# Side-chain requirements of a minibinder against an NC10 peptidase A2 domain

The target was a peptidase A2 domain-containing protein from unclassified candidate division NC10, with the sequence: MGTFSVAVTVAHPTEPGSTARLELLVDTGATISFVPADVLANLGIEPRWAEREFETASGAVIRRRVGVASLAVDGHETITPVVFGEPGDAKVLGAVALDSLGLVVDPIARRLIPRRFLALREFLTLR

The starting minibinder, 67 residues long, had the sequence: ERRRRIYSFRADEDDVEDMVELLLEAWDEVLRRRSNGDDEERNERYRRQRRQYLKSILERLFQEAQQ

This is the structural model for those sequences.
Amino acid sequence: MGTFSVAVTVAHPTEPGSTARLELLVDTGATISFVPADVLANLGIEPRWAEREFETASGAVIRRRVGVASLAVDGHETITPVVFGEPGDAKVLGAVALDSLGLVVDPIARRLIPRRFLALREFLTLR
Amino acid sequence: ERRRRIYSFRADEDDVEDMVELLLEAWDEVLRRRSNGDDEERNERYRRQRRQYLKSILERLFQEAQQ
């Protein structure tokens, strides 16, 4: 399995103005994207829920706050949940964001490609 | 190679519903700012479709995270 990071532009979902650009690891094993809390706070993004539990790869359970942000990758933009990451957390672009962006992982090329290309393949496979 | 950390969200059905509504509200505001008196009936139809897709996606991904 190839792993890679992509440049992501983060912004407040409804109040344009400032943005933050950072590298997020593409990780479909992460349900919701993790963005450093200080980055989200600087953009004026506030948590929308009480803390929620997340299970790490080691089986440990952590508690983090969740909010909503705009994420843009390669000209594709969506509004998606984000976790307010603490120091030491990975910075990841997760499964919900990828699906909302309409992007899928190409593990051979180690890049994101539009889901439309995969739909064309499935049409051919029905033959 | 070493695995990267994986973060699974431990959510219930109320979390899914709350998240869908918050995302729809944000989408509504973004689209309203870009609109110039557009067809409201079409916008409502798209909103219903977006709700269905978001709920379906979140339910699926949260189920996968708990396995």

The binder met the target with a short strand and two helices. The strand ran between the target's D27–I32 loop and its R52–T56 strand. The first helix crossed a surface formed by target W49, V68 and I79–P81 and reached the P13–E15 loop, while the second lay against the target helix bearing A95, V96 and D99.

All structures and all effects on binding reported here were computed, and none was measured. Each variant was built on, and compared with, the best design at that point, called the incumbent. Mutations always refer to the binder.

## The two helices

L58→D was predicted to be deleterious. The leucine, in the second helix, had rested against target V96, and the variant could not be placed on the target with confidence. Burying a carboxylate against a nonpolar side chain is costly, which is a plausible cause.

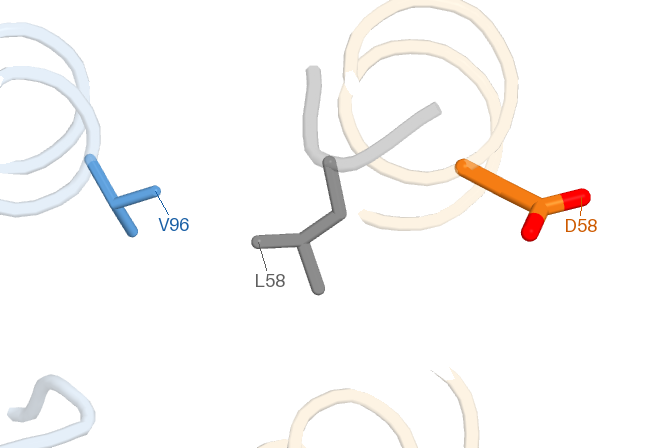
Close-up of L58→D near target V96, with the variant laid onto the earlier design's pose, the old side chain in gray, the new one in orange and target residues in blue. Dashes in these pictures mark polar contacts in a single prediction; some don't hold up in repeat predictions, and the text doesn't count them.

With V30→D, computed binding also went down. This valine of the first helix had packed against target T14 and I79, and again no reliable complex emerged. Aspartate probably could not shed its water on so hydrophobic a patch.

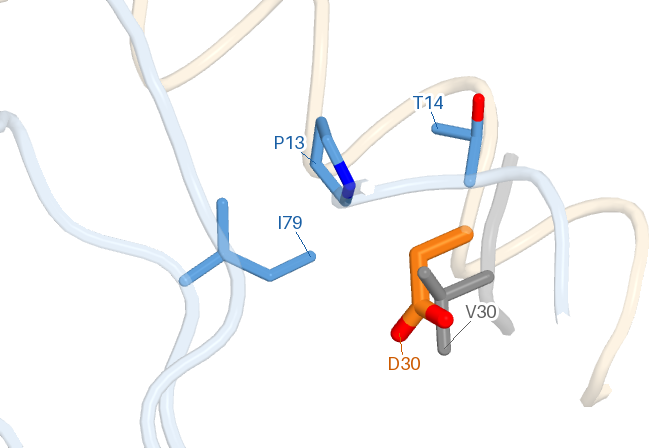
Close-up of V30→D with target P13, T14 and I79.

L23→A + R33→M scored below the incumbent. Binder L23 had covered target V68, I79, T80 and P81, and binder R33 had hydrogen-bonded to the backbone of target T14. Alanine offers much less nonpolar surface and methionine has no side-chain donor, but the pose was uncertain and the two effects could not be separated.

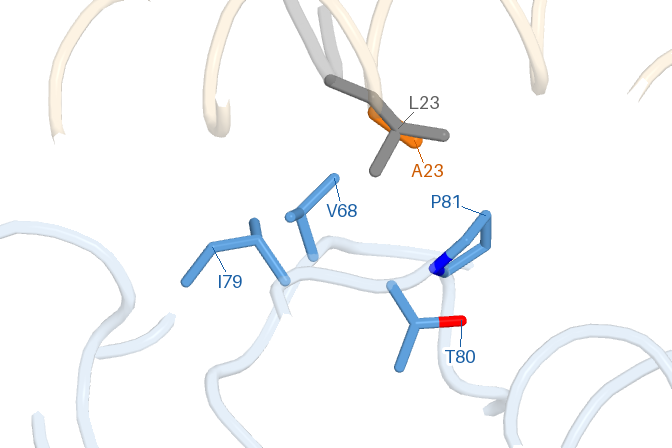
Close-up of L23→A with target V68, I79, T80 and P81.

W27→T was predicted to be beneficial and gave a new incumbent. The tryptophan, in the first helix, had lain against target T78 and I79, whereas threonine only grazed I79. Elsewhere, binder A65 came against target T31, and binder D15 stopped packing against target R52 but kept its salt bridge. The contacts did not readily explain the gain, although removing a bulky ring may have let the helices settle.

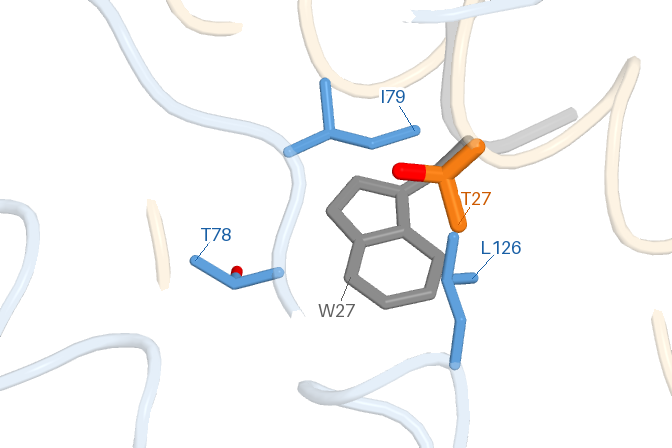
Close-up of W27→T with target T78, I79 and L126.

## The edge of the target's R52–T56 strand

On this T27 background, R10→N lowered computed binding. Just beyond the binder strand, arginine had formed a salt bridge with target E53 and leaned on target V61. Asparagine kept the backbone hydrogen bond and packing with E53 but lost both of these interactions, and binder F9 lost its hydrogen bond to target T31. Charge and reach both appeared to matter here.

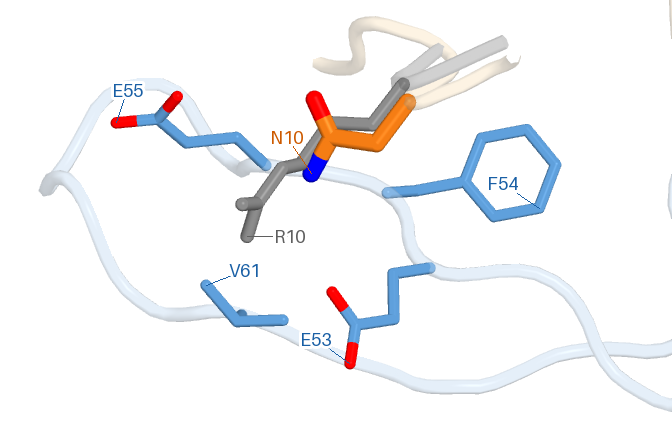
Close-up of R10→N with target E53, F54, E55 and V61.

D15→E was predicted to be strongly deleterious. In the first helix, glutamate preserved the aspartate's salt bridge to target R52 and added packing against it. However, binder F9 lost its hydrogen bond to target T31, and binder R10 lost its backbone bond and packing with target E53. The extra methylene may have maintained the ion pair at the cost of displacing the strand.

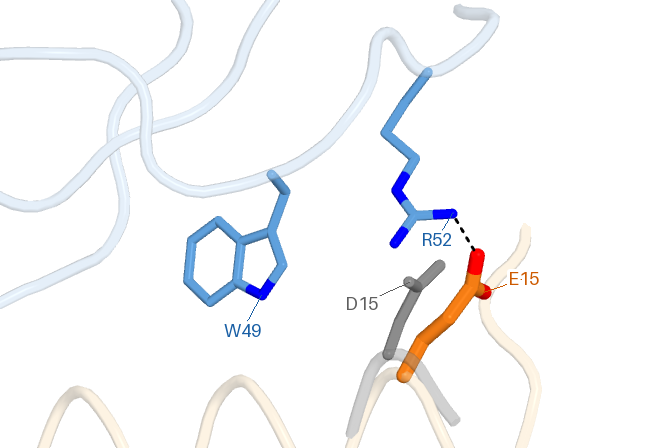
Close-up of D15→E with target W49 and R52.

## The helices at D99, V96 and the P13–E15 loop

I57→H scored below the incumbent. In the second helix, histidine replaced the isoleucine's packing against target D99 with a hydrogen bond to it. Binder Y53 lost its bond to the D99 backbone, and binder L23 drew away from target V68 and I79. New contacts, including a salt bridge from binder D18 to target R52, apparently did not compensate.

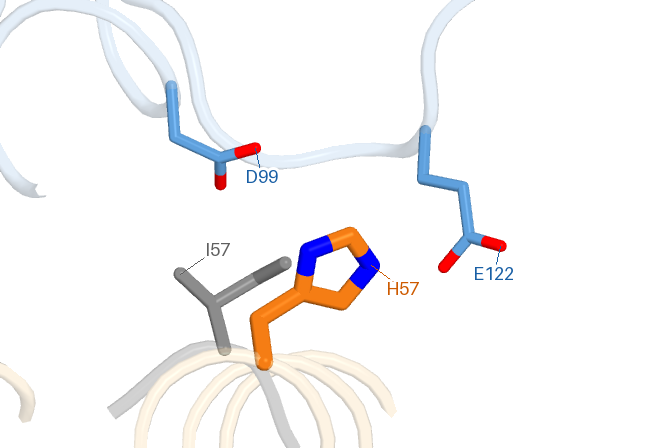
Close-up of I57→H with target D99 and E122.

Computed binding went down with R33→Y. The arginine had donated a hydrogen bond to the backbone of target T14 and paired with target E15, while tyrosine merely rested on target T14 and P16. Binder Y7 also lost its backbone bond to target T31. This loop seemed better served by a flexible, positively charged donor than by a ring.

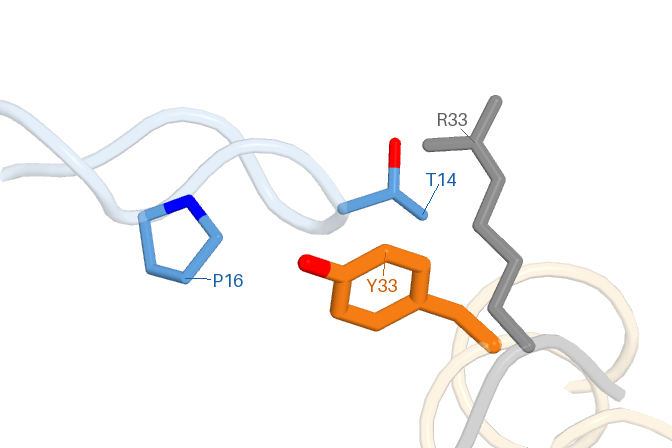
Close-up of R33→Y with target T14 and P16, the old binder laid onto the new pose.

L58→F was predicted to be deleterious. Phenylalanine retained the contact with target V96 and extended to target P81, but binder Y53 lost its bond to the backbone of target D99 and binder A65 left target T31. The larger ring may have nudged the second helix out of position. Taken with the aspartate variant, this suggested that the site selected for shape as well as hydrophobicity.

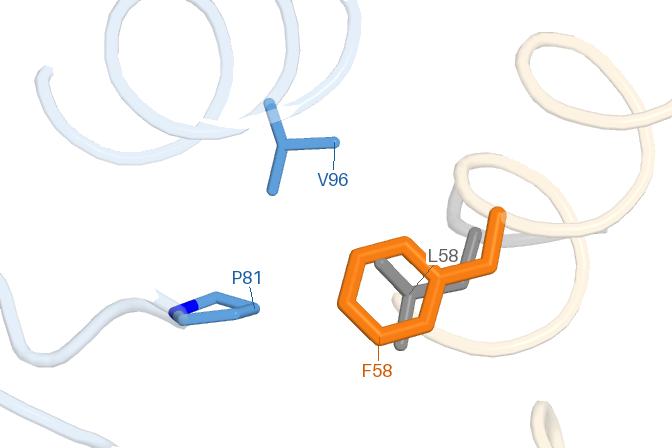
Close-up of L58→F with target P81 and V96.

A26→V raised computed binding, and the variant became the incumbent. Alanine, in the first helix, had reached only target I79, whereas valine also met target P13 and V68. Binder L23 gave up its contact with I79, while binder Y7 gained one with target V92. The larger side chain probably filled nonpolar space that alanine had left empty.

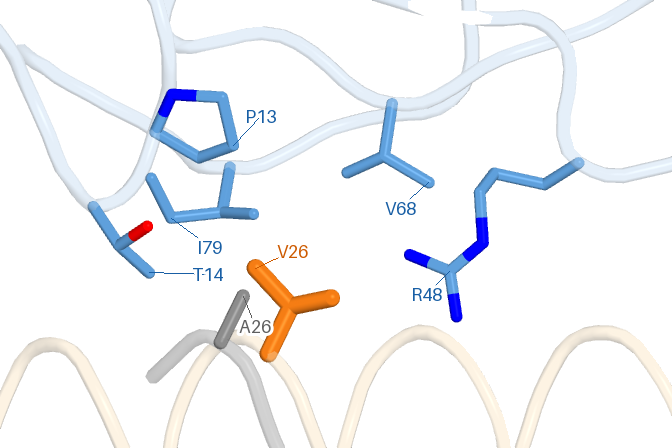
Close-up of A26→V with target P13, T14, R48, V68 and I79.

## The binder strand and the loop before it

With T27 and V26 in place, Y7→T was predicted to be deleterious. The tyrosine had nestled among target F34, T56, I62, A90 and V92, hydrogen-bonding to the A90 backbone, while its own backbone paired with target T31. Threonine instead bonded to target E55 and touched target A57, and binder F9 lost its hold on T31. It was presumably too short to fill the pocket.

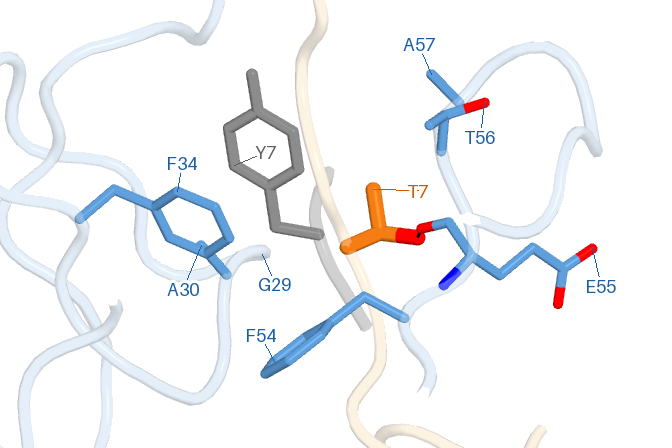
Close-up of Y7→T with target G29, A30, F34, F54, E55, T56 and A57.

Y7→I scored far below the incumbent. Isoleucine made backbone bonds with target T31 and E55, but packed only against target T56 and A57, and binder F9 again parted from T31. Neither β-branched replacement reached the rest of the pocket or bonded to target A90, which implied a need for the tyrosine's long ring and hydroxyl. Why isoleucine cost so much was not clear from the contacts.

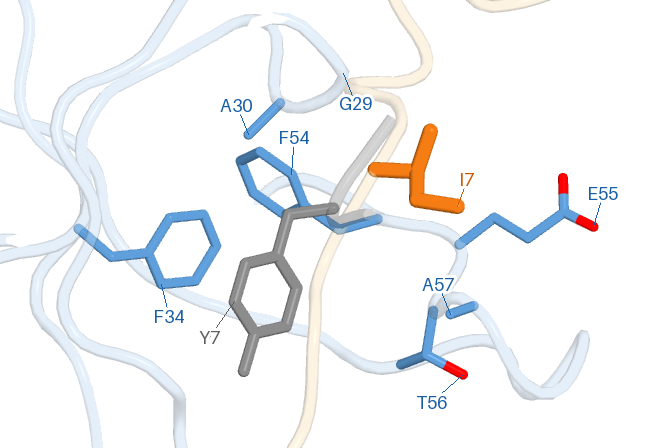
Close-up of Y7→I with target G29, A30, F34, F54, E55, T56 and A57.

R3→T was predicted to be neutral, and the incumbent was retained. Neither side chain engaged the target consistently from this position in the N-terminal loop. Small changes elsewhere, such as a new salt bridge between binder E25 and target R48, had no evident net effect.

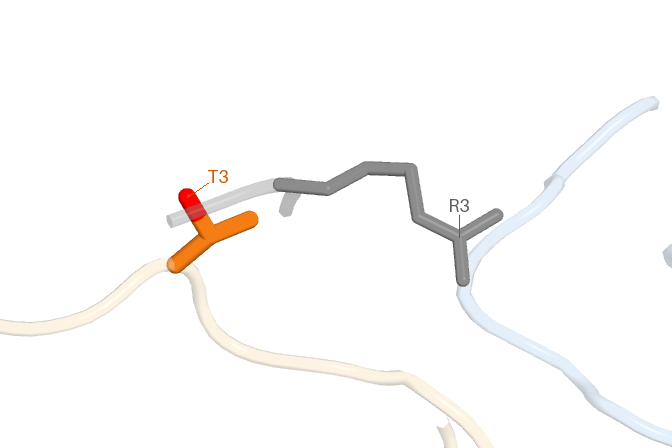
Close-up of R3→T, the old binder laid onto the new pose, with no target residue near enough to be drawn.

## Contacts with the T14 and D27–I32 loops

R33→Y, now made on the V26 background, sharply reduced computed binding. Arginine had both packed against target T14 and bonded to its backbone, whereas tyrosine only brushed target T14 and P16. Binder V30 also lost contact with T14. The hydrogen bond disappeared in both tyrosine variants, supporting the inference that it helped secure this end of the first helix.

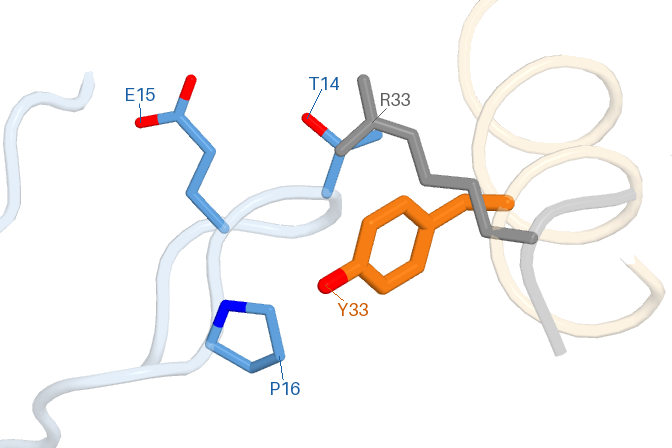
Close-up of R33→Y with target T14, E15 and P16.

I6→H + S8→A was predicted to be beneficial, and both mutations were carried forward. Just before the strand, isoleucine had lain against target D27, G29 and A30, with a backbone bond to G29. Histidine kept that bond and the D27 packing, and added a hydrogen bond to D27 and a backbone bond to target A57. Alanine preserved the serine's backbone pairing with target E55. Salt bridges also formed from binder R5 to target E55 and from binder E25 to target R48. Giving the D27 carboxylate a polar partner was a plausible benefit, but neither mutation was tested alone.

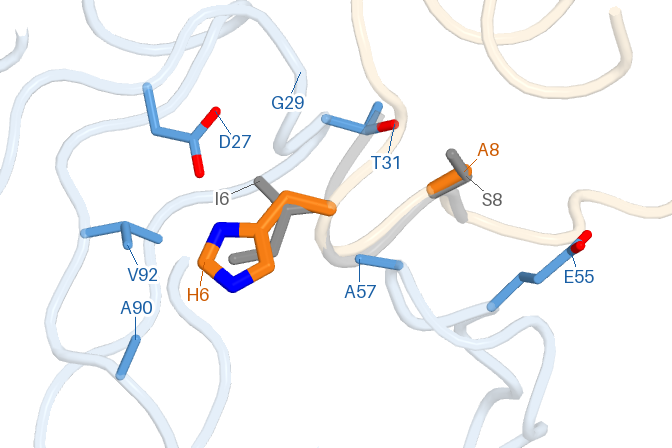
Close-up of I6→H + S8→A with target D27, G29, T31, E55, A57, A90 and V92.

Computed binding fell steeply with F62→A. The phenylalanine, in the second helix, had packed against target T31, and alanine made no lasting contact with the target. Binder R5 also lost its salt bridge to target E55, and binder H6 its packing against target D27. These wider changes suggested that the ring also braced the neighboring strand and loop.

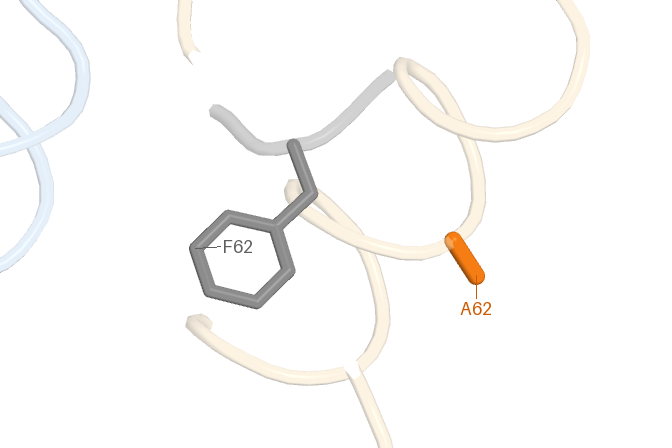
Close-up of F62→A, the old binder laid onto the new pose, with no target residue near enough to be drawn.

## Nonpolar packing around V68, W49 and V96

V26→L scored level with the incumbent and was not adopted. Leucine kept the contacts with target P13 and V68 and exchanged target I79 for T14, while binder L23 regained I79. Target W49 lost binder F9, D15 and D18 but gained binder L22. The site thus seemed to accept either aliphatic side chain, with its neighbors adjusting.

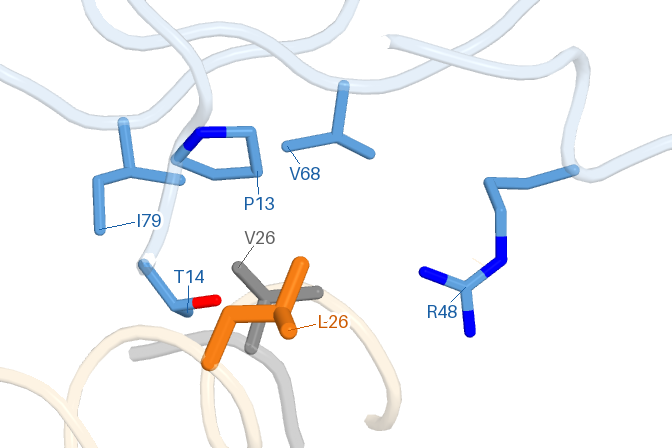
Close-up of V26→L with target P13, T14, R48, V68 and I79.

F9→L + L58→A was predicted to be strongly deleterious. In the binder strand, leucine kept the phenylalanine's contacts with target T31, R52 and F54 but no longer reached target I32 or W49. In the second helix, alanine fell short of target V96. Both mutations removed nonpolar packing, and the loss could not be assigned to either alone.

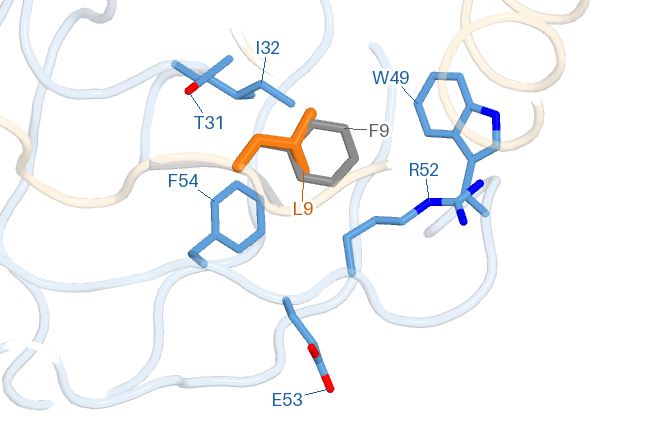
Close-up of F9→L with target T31, I32, W49, R52, E53 and F54.

## The interface as a whole

The best design carried I6→H + S8→A + A26→V + W27→T. It had a confidently modelled interface and far better computed binding than the starting design. Its sequence was: ERRRRHYAFRADEDDVEDMVELLLEVTDEVLRRRSNGDDEERNERYRRQRRQYLKSILERLFQEAQQ

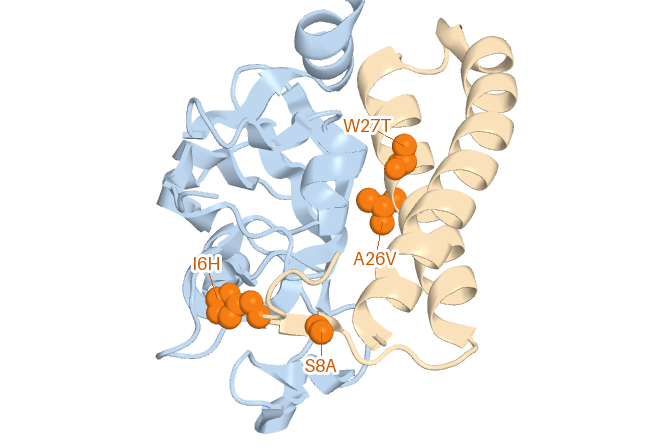
The whole final complex, with the target in pale blue, the binder in pale orange and side chains that differ from the start as orange spheres.

The predictions favored a binder strand hydrogen-bonded to target G29, T31 and E55, with tyrosine at binder position 7 filling the pocket lined by target F34, I62 and A90. Histidine at 6, facing target D27, and alanine at 8 were favored as a pair. Phenylalanine at 9 and leucine at 23 packed broadly, though each was changed only alongside another mutation.

On the binder helices, the preferred nonpolar residues were valine or leucine at 26 and valine at 30 over the target's P13 and I79 surface, isoleucine at 57 against target D99, leucine at 58 against target V96, and phenylalanine at 62 against target T31. Threonine was preferred to tryptophan at 27. Among the charged positions, the predictions favored arginine at 10 for target E53, aspartate at 15 for target R52, and arginine at 33 for the target's T14–E15 loop.

They disfavored carboxylates on nonpolar patches, smaller replacements for the aromatic side chains at 7 and 62, and rings at 33, 57 or 58. They also disfavored lengthening the acid at 15, even though its salt bridge survived.